Mutations in a minibinder against a bacterial HxlR-type protein

A phenylalanine on a helix of the target lay among a leucine, a lysine and a glutamine of the binder, where two binder helices met the site. The target was a bacterial HTH hxlR-type domain-containing protein, possibly one domain of it, and the binder was an 89-residue helical miniprotein. All structures and binding outcomes described here were predicted computationally, and none was measured.

Target sequence: MASFDLLGRRWTLRIVCELSKEPLGFSELRRRASNMSKSVLSLRLHELVEAKVVHRDEASSAYSLTPLGKSLYLALEPLFTWSNEWAAALGADPDDSHHSEPA

Starting binder sequence: SSSSSSSRIAKVIFLEANFFFGRLLRRNPGDARLRRILRRINREQRRILRLPADEAEEAADRLMRSIRRIAEAAYPDDEDIAEFFEDED

Predicted starting complex, target first:
Amino acid sequence: MASFDLLGRRWTLRIVCELSKEPLGFSELRRRASNMSKSVLSLRLHELVEAKVVHRDEASSAYSLTPLGKSLYLALEPLFTWSNEWAAALGADPDDSHHSEPA
Amino acid sequence: SSSSSSSRIAKVIFLEANFFFGRLLRRNPGDARLRRILRRINREQRRILRLPADEAEEAADRLMRSIRRIAEAAYPDDEDIAEFFEDED
């Protein structure tokens, strides 16, 4: 699969951010993530566990970041900055005069 | 929430959107509507990230709902757009 599956999916990195502060159970994580769909959250958590970014504790059912997940979290700020530079480059249209762009 | 940090939640909302729409535009490089969406996300986030963290998160969510309506109206048969915005609130 392409390396961007985790980056371009909605909610995935938001979950990483919420878990960066403390382990959270499913219901509290859902509540902090704007009460997103239960089925979508379940799928995202499954994917993050399979990718070794998140760990689910069997006894408490709490989710937490693994060491790999913490490393990913620390990379998000420079990645956010880079993503804006990339988006600006892709959005530039200075040579094509098909029409004016509204604000 | 922390006392002086800008909203990391809002930032990752924009990060996810940048990658999704950037990838979609790469596959459709002449698509002016996709380019306009990406430009709007870039422009709006500067304003949004100056808001207090709670307000920034809500404003980012509101922007993404607006972008969803525009994208789904413009590309009603696009499976990637439908999947990206698949949630049940």

That phenylalanine was the target's Phe80. The binder's first helix ran past it, spanning the target surface from Cys17 and Tyr73 to Trp86 and Leu90. Its second helix reached the target's Asn84 and Gly91, while its third and fourth helices faced the target's Arg14 and Arg10, respectively. Each mutant was built on, and compared with, the best design so far, called the current lead. All mutations were in the binder.

1. E57Q changed a third-helix glutamate that formed a salt bridge with the target's Arg14 but also lay near the like-charged Glu18. Computed binding went down. The glutamine rested against Arg14 and hydrogen-bonded to the backbone of the target's Arg32. The lost charge pair may have mattered in this particular background, although the contacts did not settle the cause.

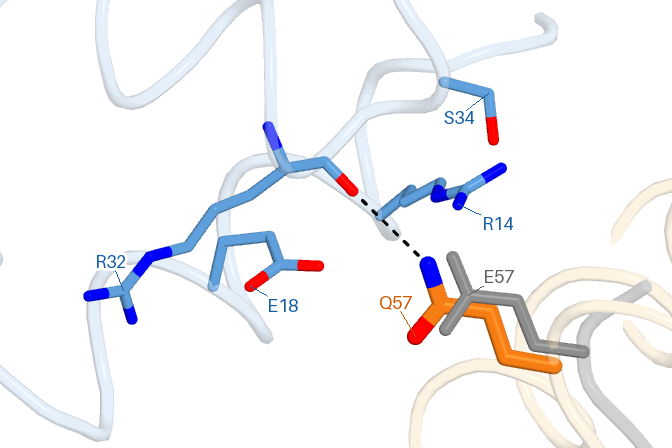
E57Q beside the target's Arg14, Glu18 and Arg32, with the old side chain gray, the new one orange and target residues blue. These views use one predicted model apiece and draw its polar contacts as dashes; the discussion ignores those that don't recur across predictions.

2. The next mutant combined F19Y, R35K and N42D. In the first helix, Phe19 lay against the target's Leu7, Leu79, Trp82, Ser83 and Trp86. In the second, Arg35 hydrogen-bonded to the target's Leu90 backbone and touched Gly91, while Asn42 grazed Asn84 and Ala88. The modelled interface deteriorated. Tyr19 kept only Leu7 and Trp86, Lys35 and Asp42 made glancing contact, and the binder's Lys11 lost its salt bridge to the target's Glu77. The loss could not be assigned to any one mutation.

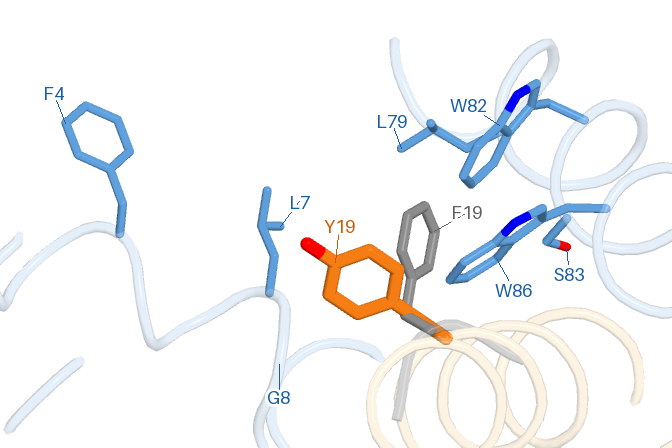
F19Y among the target's Leu7, Leu79, Trp82, Ser83 and Trp86.

3. R8M replaced a first-helix arginine that lay against the target's Tyr73 and hydrogen-bonded to it. The mutation was predicted to stabilize the complex, and this mutant became the current lead. Methionine gave up the hydrogen bond but reached the target's Cys17 and Leu76 as well as Tyr73. A flexible, nonpolar side chain probably suited this hydrophobic patch better than a charged one.

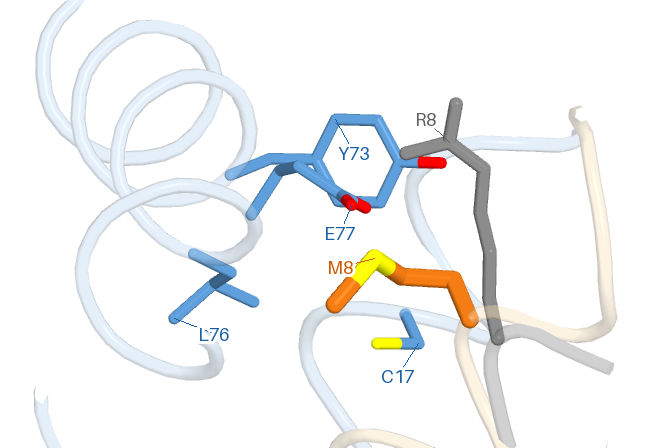
R8M with the target's Cys17, Tyr73, Leu76 and Glu77.

4. M8R, S66A and E88D were introduced together. Met8 occupied the patch just described, Ser66 in the third helix had no lasting target contact, and Glu88 in the terminal loop brushed the target's Ser37. Computed binding went down. Arg8 kept Tyr73 and formed a salt bridge with the target's Glu77, but left Cys17 and Leu76; neither Ala66 nor Asp88 engaged the target. The reversal at position 8 was the likeliest cause, suggesting that a salt bridge there could not replace nonpolar packing.

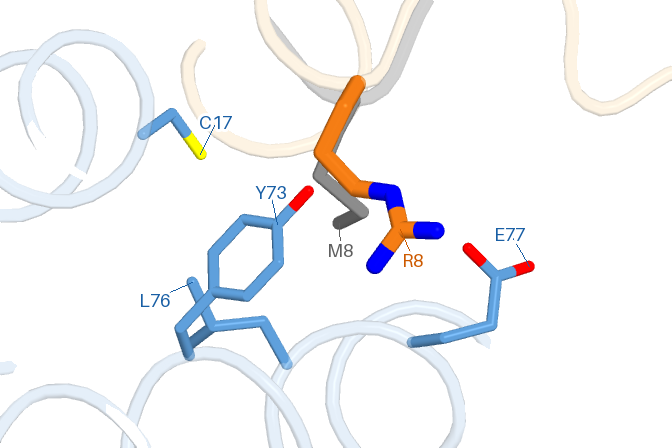
M8R with the target's Cys17, Tyr73, Leu76 and Glu77.

5. This mutant carried F19L, Q45R and D87G. Phe19 sat between the target's Leu7 and Trp86 and their neighbours, Gln45 in the second helix touched Phe80 and hydrogen-bonded to Asn84, and Asp87 in the terminal loop skimmed Trp11, Met36 and Ser37. The modelled interface improved, and all three mutations passed into the current lead. Leu19 retained only Leu7 and Trp86, while Arg45 kept the glutamine's contacts and added packing against Asn84. Gly87 made a backbone-to-backbone hydrogen bond with the target's Ser37, and the binder's Glu86 gained a backbone hydrogen bond to Trp11. Glycine may have let the loop settle closer, but the separate contributions remained unknown.

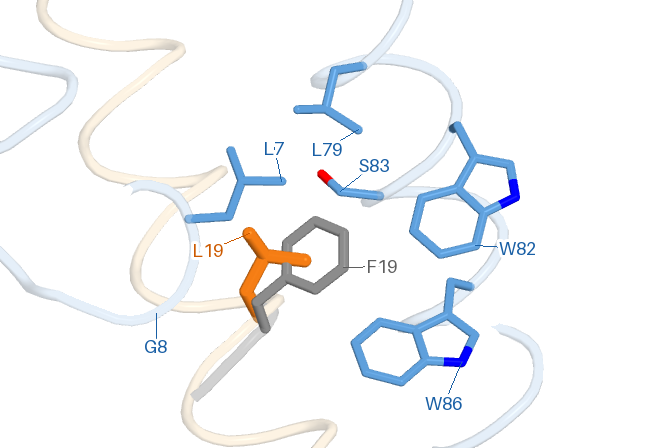
F19L among the target's Leu7, Leu79, Trp82, Ser83 and Trp86.

6. E88D shortened a loop glutamate that now formed a salt bridge with the target's Arg10. Computed binding was essentially unchanged, so the current lead was kept. Aspartate preserved the bridge and both touched and hydrogen-bonded to the target's Trp11, while the binder's Glu86 lost its bond to that residue. One interaction apparently substituted for another.

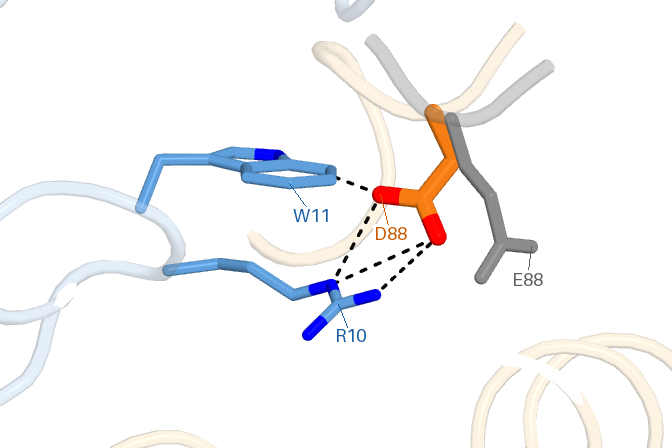
E88D beside the target's Arg10 and Trp11.

7. K11R altered the first-helix lysine that lay against the target's Glu77 and Phe80 and formed a salt bridge with Glu77. The change was predicted to destabilize the complex. Arginine kept the bridge and the Phe80 contact, but the binder's Met8 moved from Cys17 and Leu76 toward Phe80, and its Arg45 lost Phe80. Charge alone seemed insufficient here, perhaps because the bulkier guanidinium group disturbed neighbouring packing.

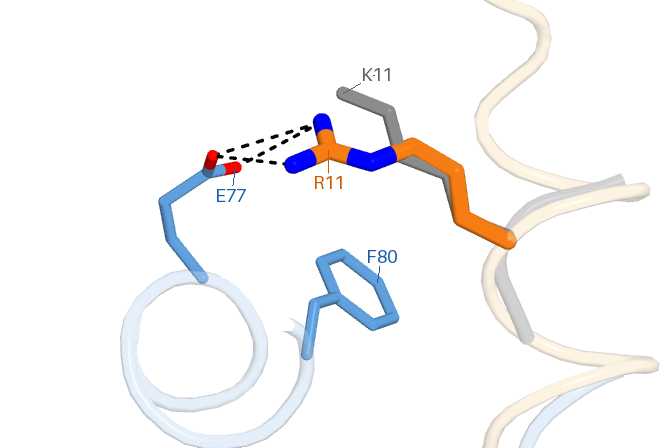
K11R beside the target's Glu77 and Phe80.

8. L15I, L49E and E57R changed a residue in each of the first three helices. Leu15 contacted the target's Leu13, Leu79 and Phe80, Leu49 touched Phe80, and Glu57 was by now paired with Lys21. The modelled interface held about level, and the mutations were not retained. Ile15 kept the leucine's partners and added Leu76, Glu49 still touched Phe80, and Arg57 approached the like-charged Arg14. Either each change was tolerated or their effects cancelled.

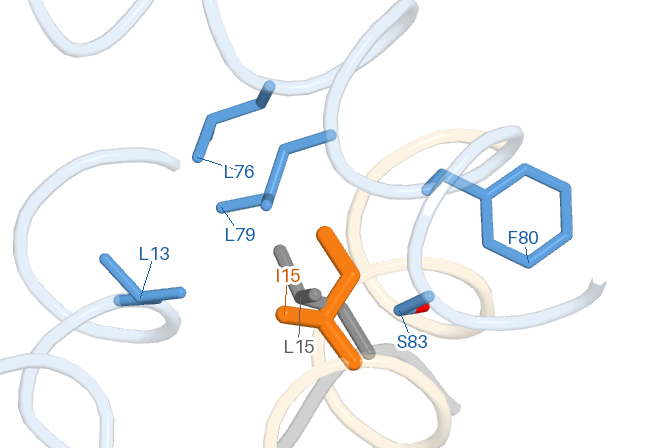
L15I among the target's Leu13, Leu76, Leu79 and Phe80.

9. S2A affected a serine in the binder's N-terminal loop that had no persistent contact with the target. Computed binding stayed about the same, and the current lead stood. Alanine also remained clear of the target, which presumably explained why losing the hydroxyl mattered so little.

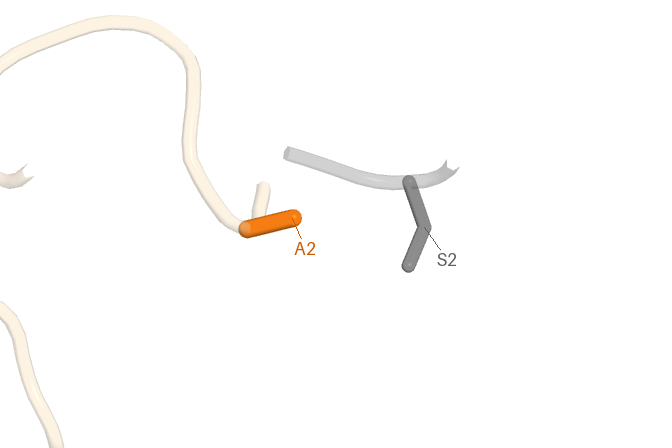
S2A, with the old binder laid onto the new pose and no target residue close enough to be drawn.

10. K11R and L15I were combined with F84Y. Lys11 and Leu15 flanked the target's Phe80, the lysine also bridging to Glu77, while Phe84 in the fourth helix lay against Arg10. Computed binding went down. All three replacements kept those partners, although the binder's Glu86 lost its backbone hydrogen bond to the target's Trp11. The contacts explained little, but K11R had been unfavorable alone and could have accounted for the result.

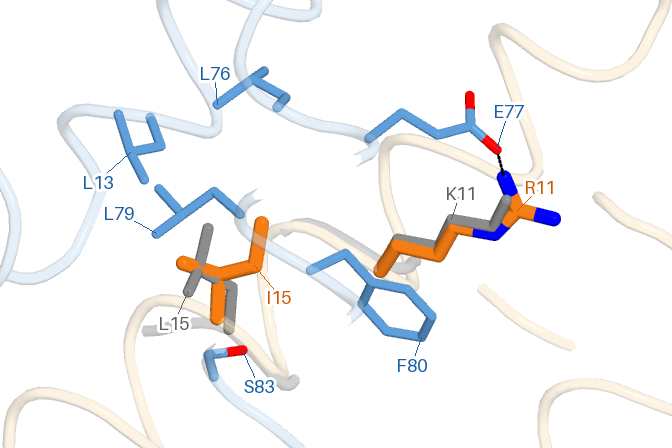
L15I and K11R with the target's Leu13, Glu77, Leu79 and Phe80.

11. The mutations K11V, R35L and F84W replaced the lysine paired with the target's Glu77, the arginine resting on Gly91 and the phenylalanine against Arg10. The modelled interface deteriorated sharply. The binder shifted its pose: Val11 touched only Phe80, Leu35 disengaged, and the binder's Asn18 lost its hydrogen bonds to the target's Ser83. Trp84 stayed on Arg10 and added a backbone hydrogen bond. Loss of the Glu77 salt bridge was a plausible cause, though this mutant did not isolate it.

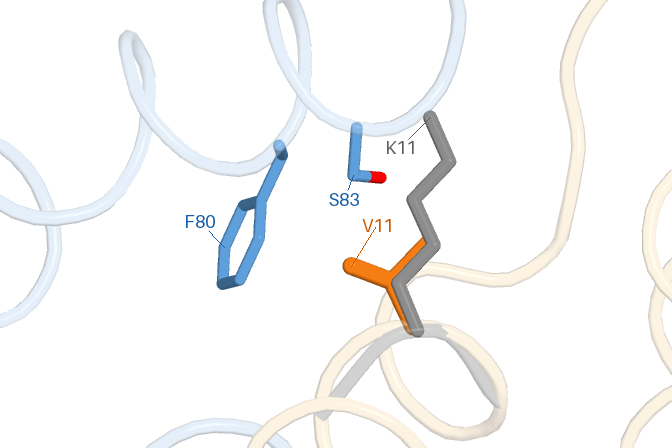
K11V near the target's Phe80 and Ser83, with the old binder laid onto the new pose.

12. R23M removed a first-helix arginine that hydrogen-bonded to the backbone of the target's Gly8. The mutation was predicted neither to stabilize nor to destabilize the complex appreciably, and it was not kept. Methionine merely grazed the target's Trp86, which the binder's Arg26 no longer touched, and the binder's Glu83 gained a salt bridge to Arg9. The original hydrogen bond appeared dispensable or easily compensated.

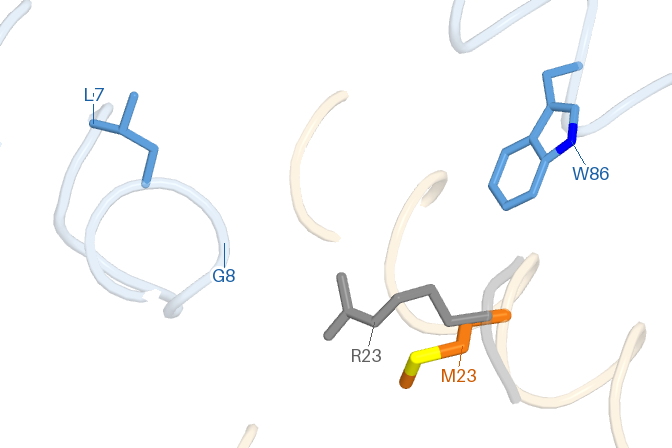
R23M near the target's Leu7, Gly8 and Trp86.

13. K11N put a short, neutral amide in place of the lysine that touched the target's Phe80 and bridged to Glu77. Computed binding went down steeply. Asparagine kept only Phe80, and the pose shifted, with the binder's Met8 and Val12 leaving the target's Cys17 and its Leu15 leaving Leu13. Together with the arginine and valine variants, this single mutation suggested that lysine's charge and slender shape both helped to position the first helix.

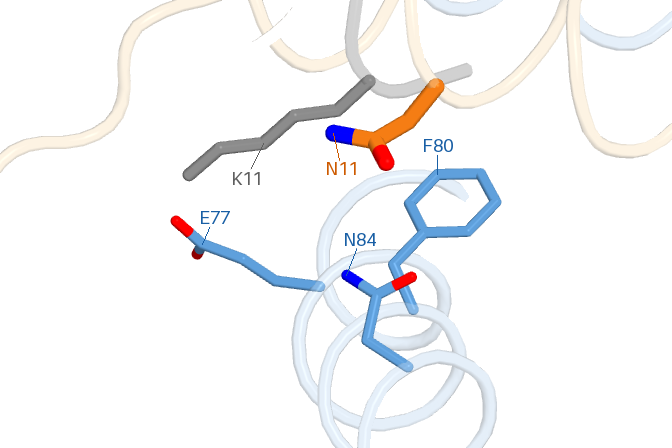
K11N with the target's Glu77, Phe80 and Asn84.

14. M8N, R35E and R39T were made together. Met8 covered the target's Cys17, Tyr73 and Leu76, while both second-helix arginines lay against Gly91, with Arg39 hydrogen-bonding to its backbone. The combination was predicted to destabilize the complex severely. Asn8 left Cys17 and Leu76, touched Phe80 and hydrogen-bonded to Tyr73 and Glu77, as the binder's Lys11 lost its salt bridge. Glu35 and Thr39 had no stable contact with the target. Damage at both ends of the interface probably contributed, in unknown proportions.

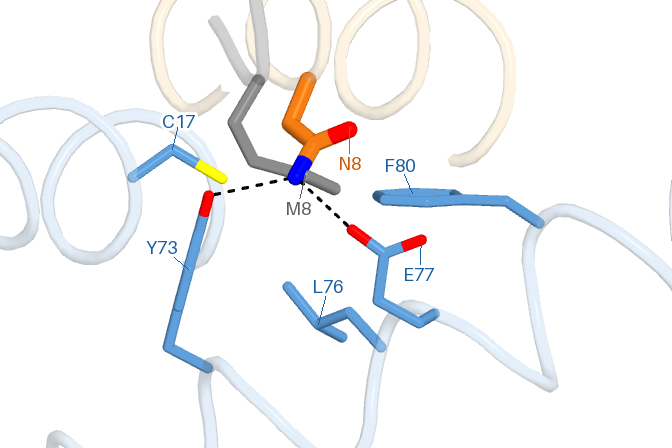
M8N with the target's Cys17, Tyr73, Leu76, Glu77 and Phe80.

15. V12I, L19F and F84Y each enlarged a side chain. Val12 in the first helix sat among the target's Leu13, Arg14, Cys17 and Leu76, Leu19 touched Leu7 and Trp86, and Phe84 lay against Arg10. The modelled interface deteriorated. Ile12 and Tyr84 kept their predecessors' partners, while Phe19 exchanged Leu7 for Leu79, Trp82 and Ser83. The binder's Glu86 again lost its bond to the target's Trp11. Added bulk may have fitted poorly, but no single mutation could be blamed.

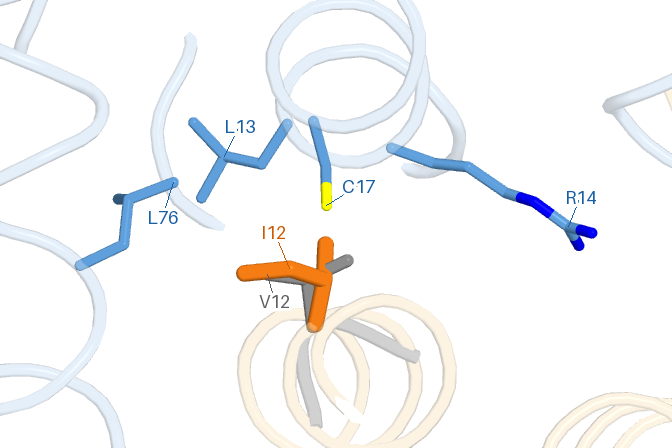
V12I among the target's Leu13, Arg14, Cys17 and Leu76.

16. S5V replaced a serine near the start of the first helix that made no sustained target contact. Computed binding showed no clear change, leaving the current lead in place. Valine reached the target's Lys21, and the binder's Glu57 gained a salt bridge with Arg14. These peripheral contacts seemingly added little.

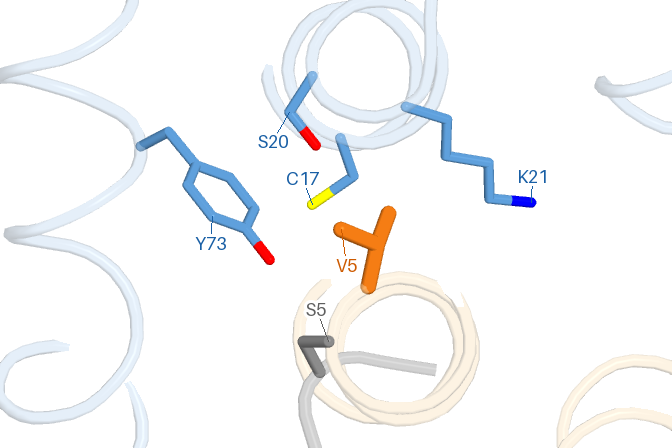
S5V near the target's Cys17, Ser20, Lys21 and Tyr73.

17. E57R alone reversed the charge of the third-helix residue paired with the target's Lys21. The modelled interface was about as good as before, and the mutation was not adopted. Arg57 lost that bridge and sat near the target's positive Arg14, while the binder's Ile13 and Glu16 gained contacts with Arg14. These may have compensated, but the contacts did not explain why glutamine had been unfavorable in the starting design when arginine was tolerated here.

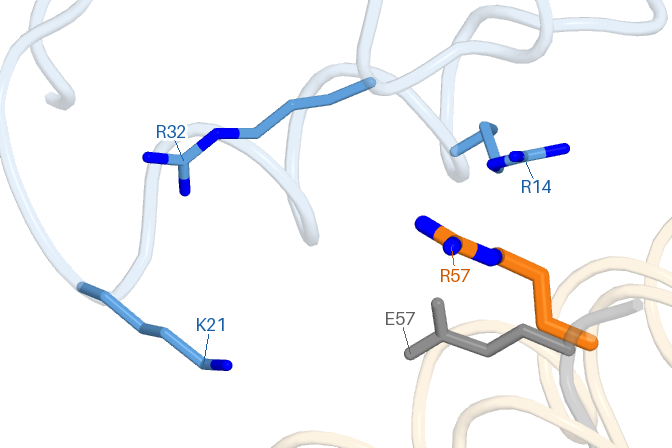
E57R near the target's Arg14, Lys21 and Arg32.

The best design overall was mutant 5, carrying R8M, F19L, Q45R and D87G. Its computed binding was far above that of the starting design, and its interface was predicted with confidence.

Final binder sequence: SSSSSSSMIAKVIFLEANLFFGRLLRRNPGDARLRRILRRINRERRRILRLPADEAEEAADRLMRSIRRIAEAAYPDDEDIAEFFEGED

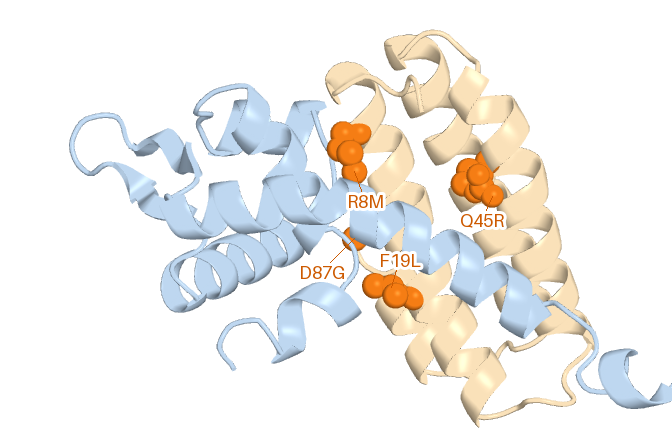
The final complex, with the target pale blue, the binder pale orange and side chains that differ from the start shown as orange spheres.

The predictions favored a first helix presenting nonpolar side chains along the target: Met8 on Cys17, Tyr73 and Leu76, Val12 and Leu15 around Leu13, and Leu19 between Leu7 and Trp86. The clearest polar requirement was the binder's Lys11, paired with the target's Glu77 beside Phe80. The binder's Glu16 and Asn18 also hydrogen-bonded to the target's Trp11–Leu13 backbone and to Ser83 and Asn84, respectively, but were never varied.

Beyond that helix, the favored design had long arginines at 35 and 39 against the target's Gly91, Arg45 at Phe80 and Asn84, Phe84 on Arg10, and a flexible Gly87 beside Ser37. These preferences, like that for Leu19, rested on combined mutations. Positions 2, 5, 23 and 88 tolerated the substitutions tried, and position 57 gave mixed results. Above all, the predictions argued against replacing Lys11, even with arginine, and against placing a charged or polar side chain at position 8, even one that offered new hydrogen bonds or a salt bridge.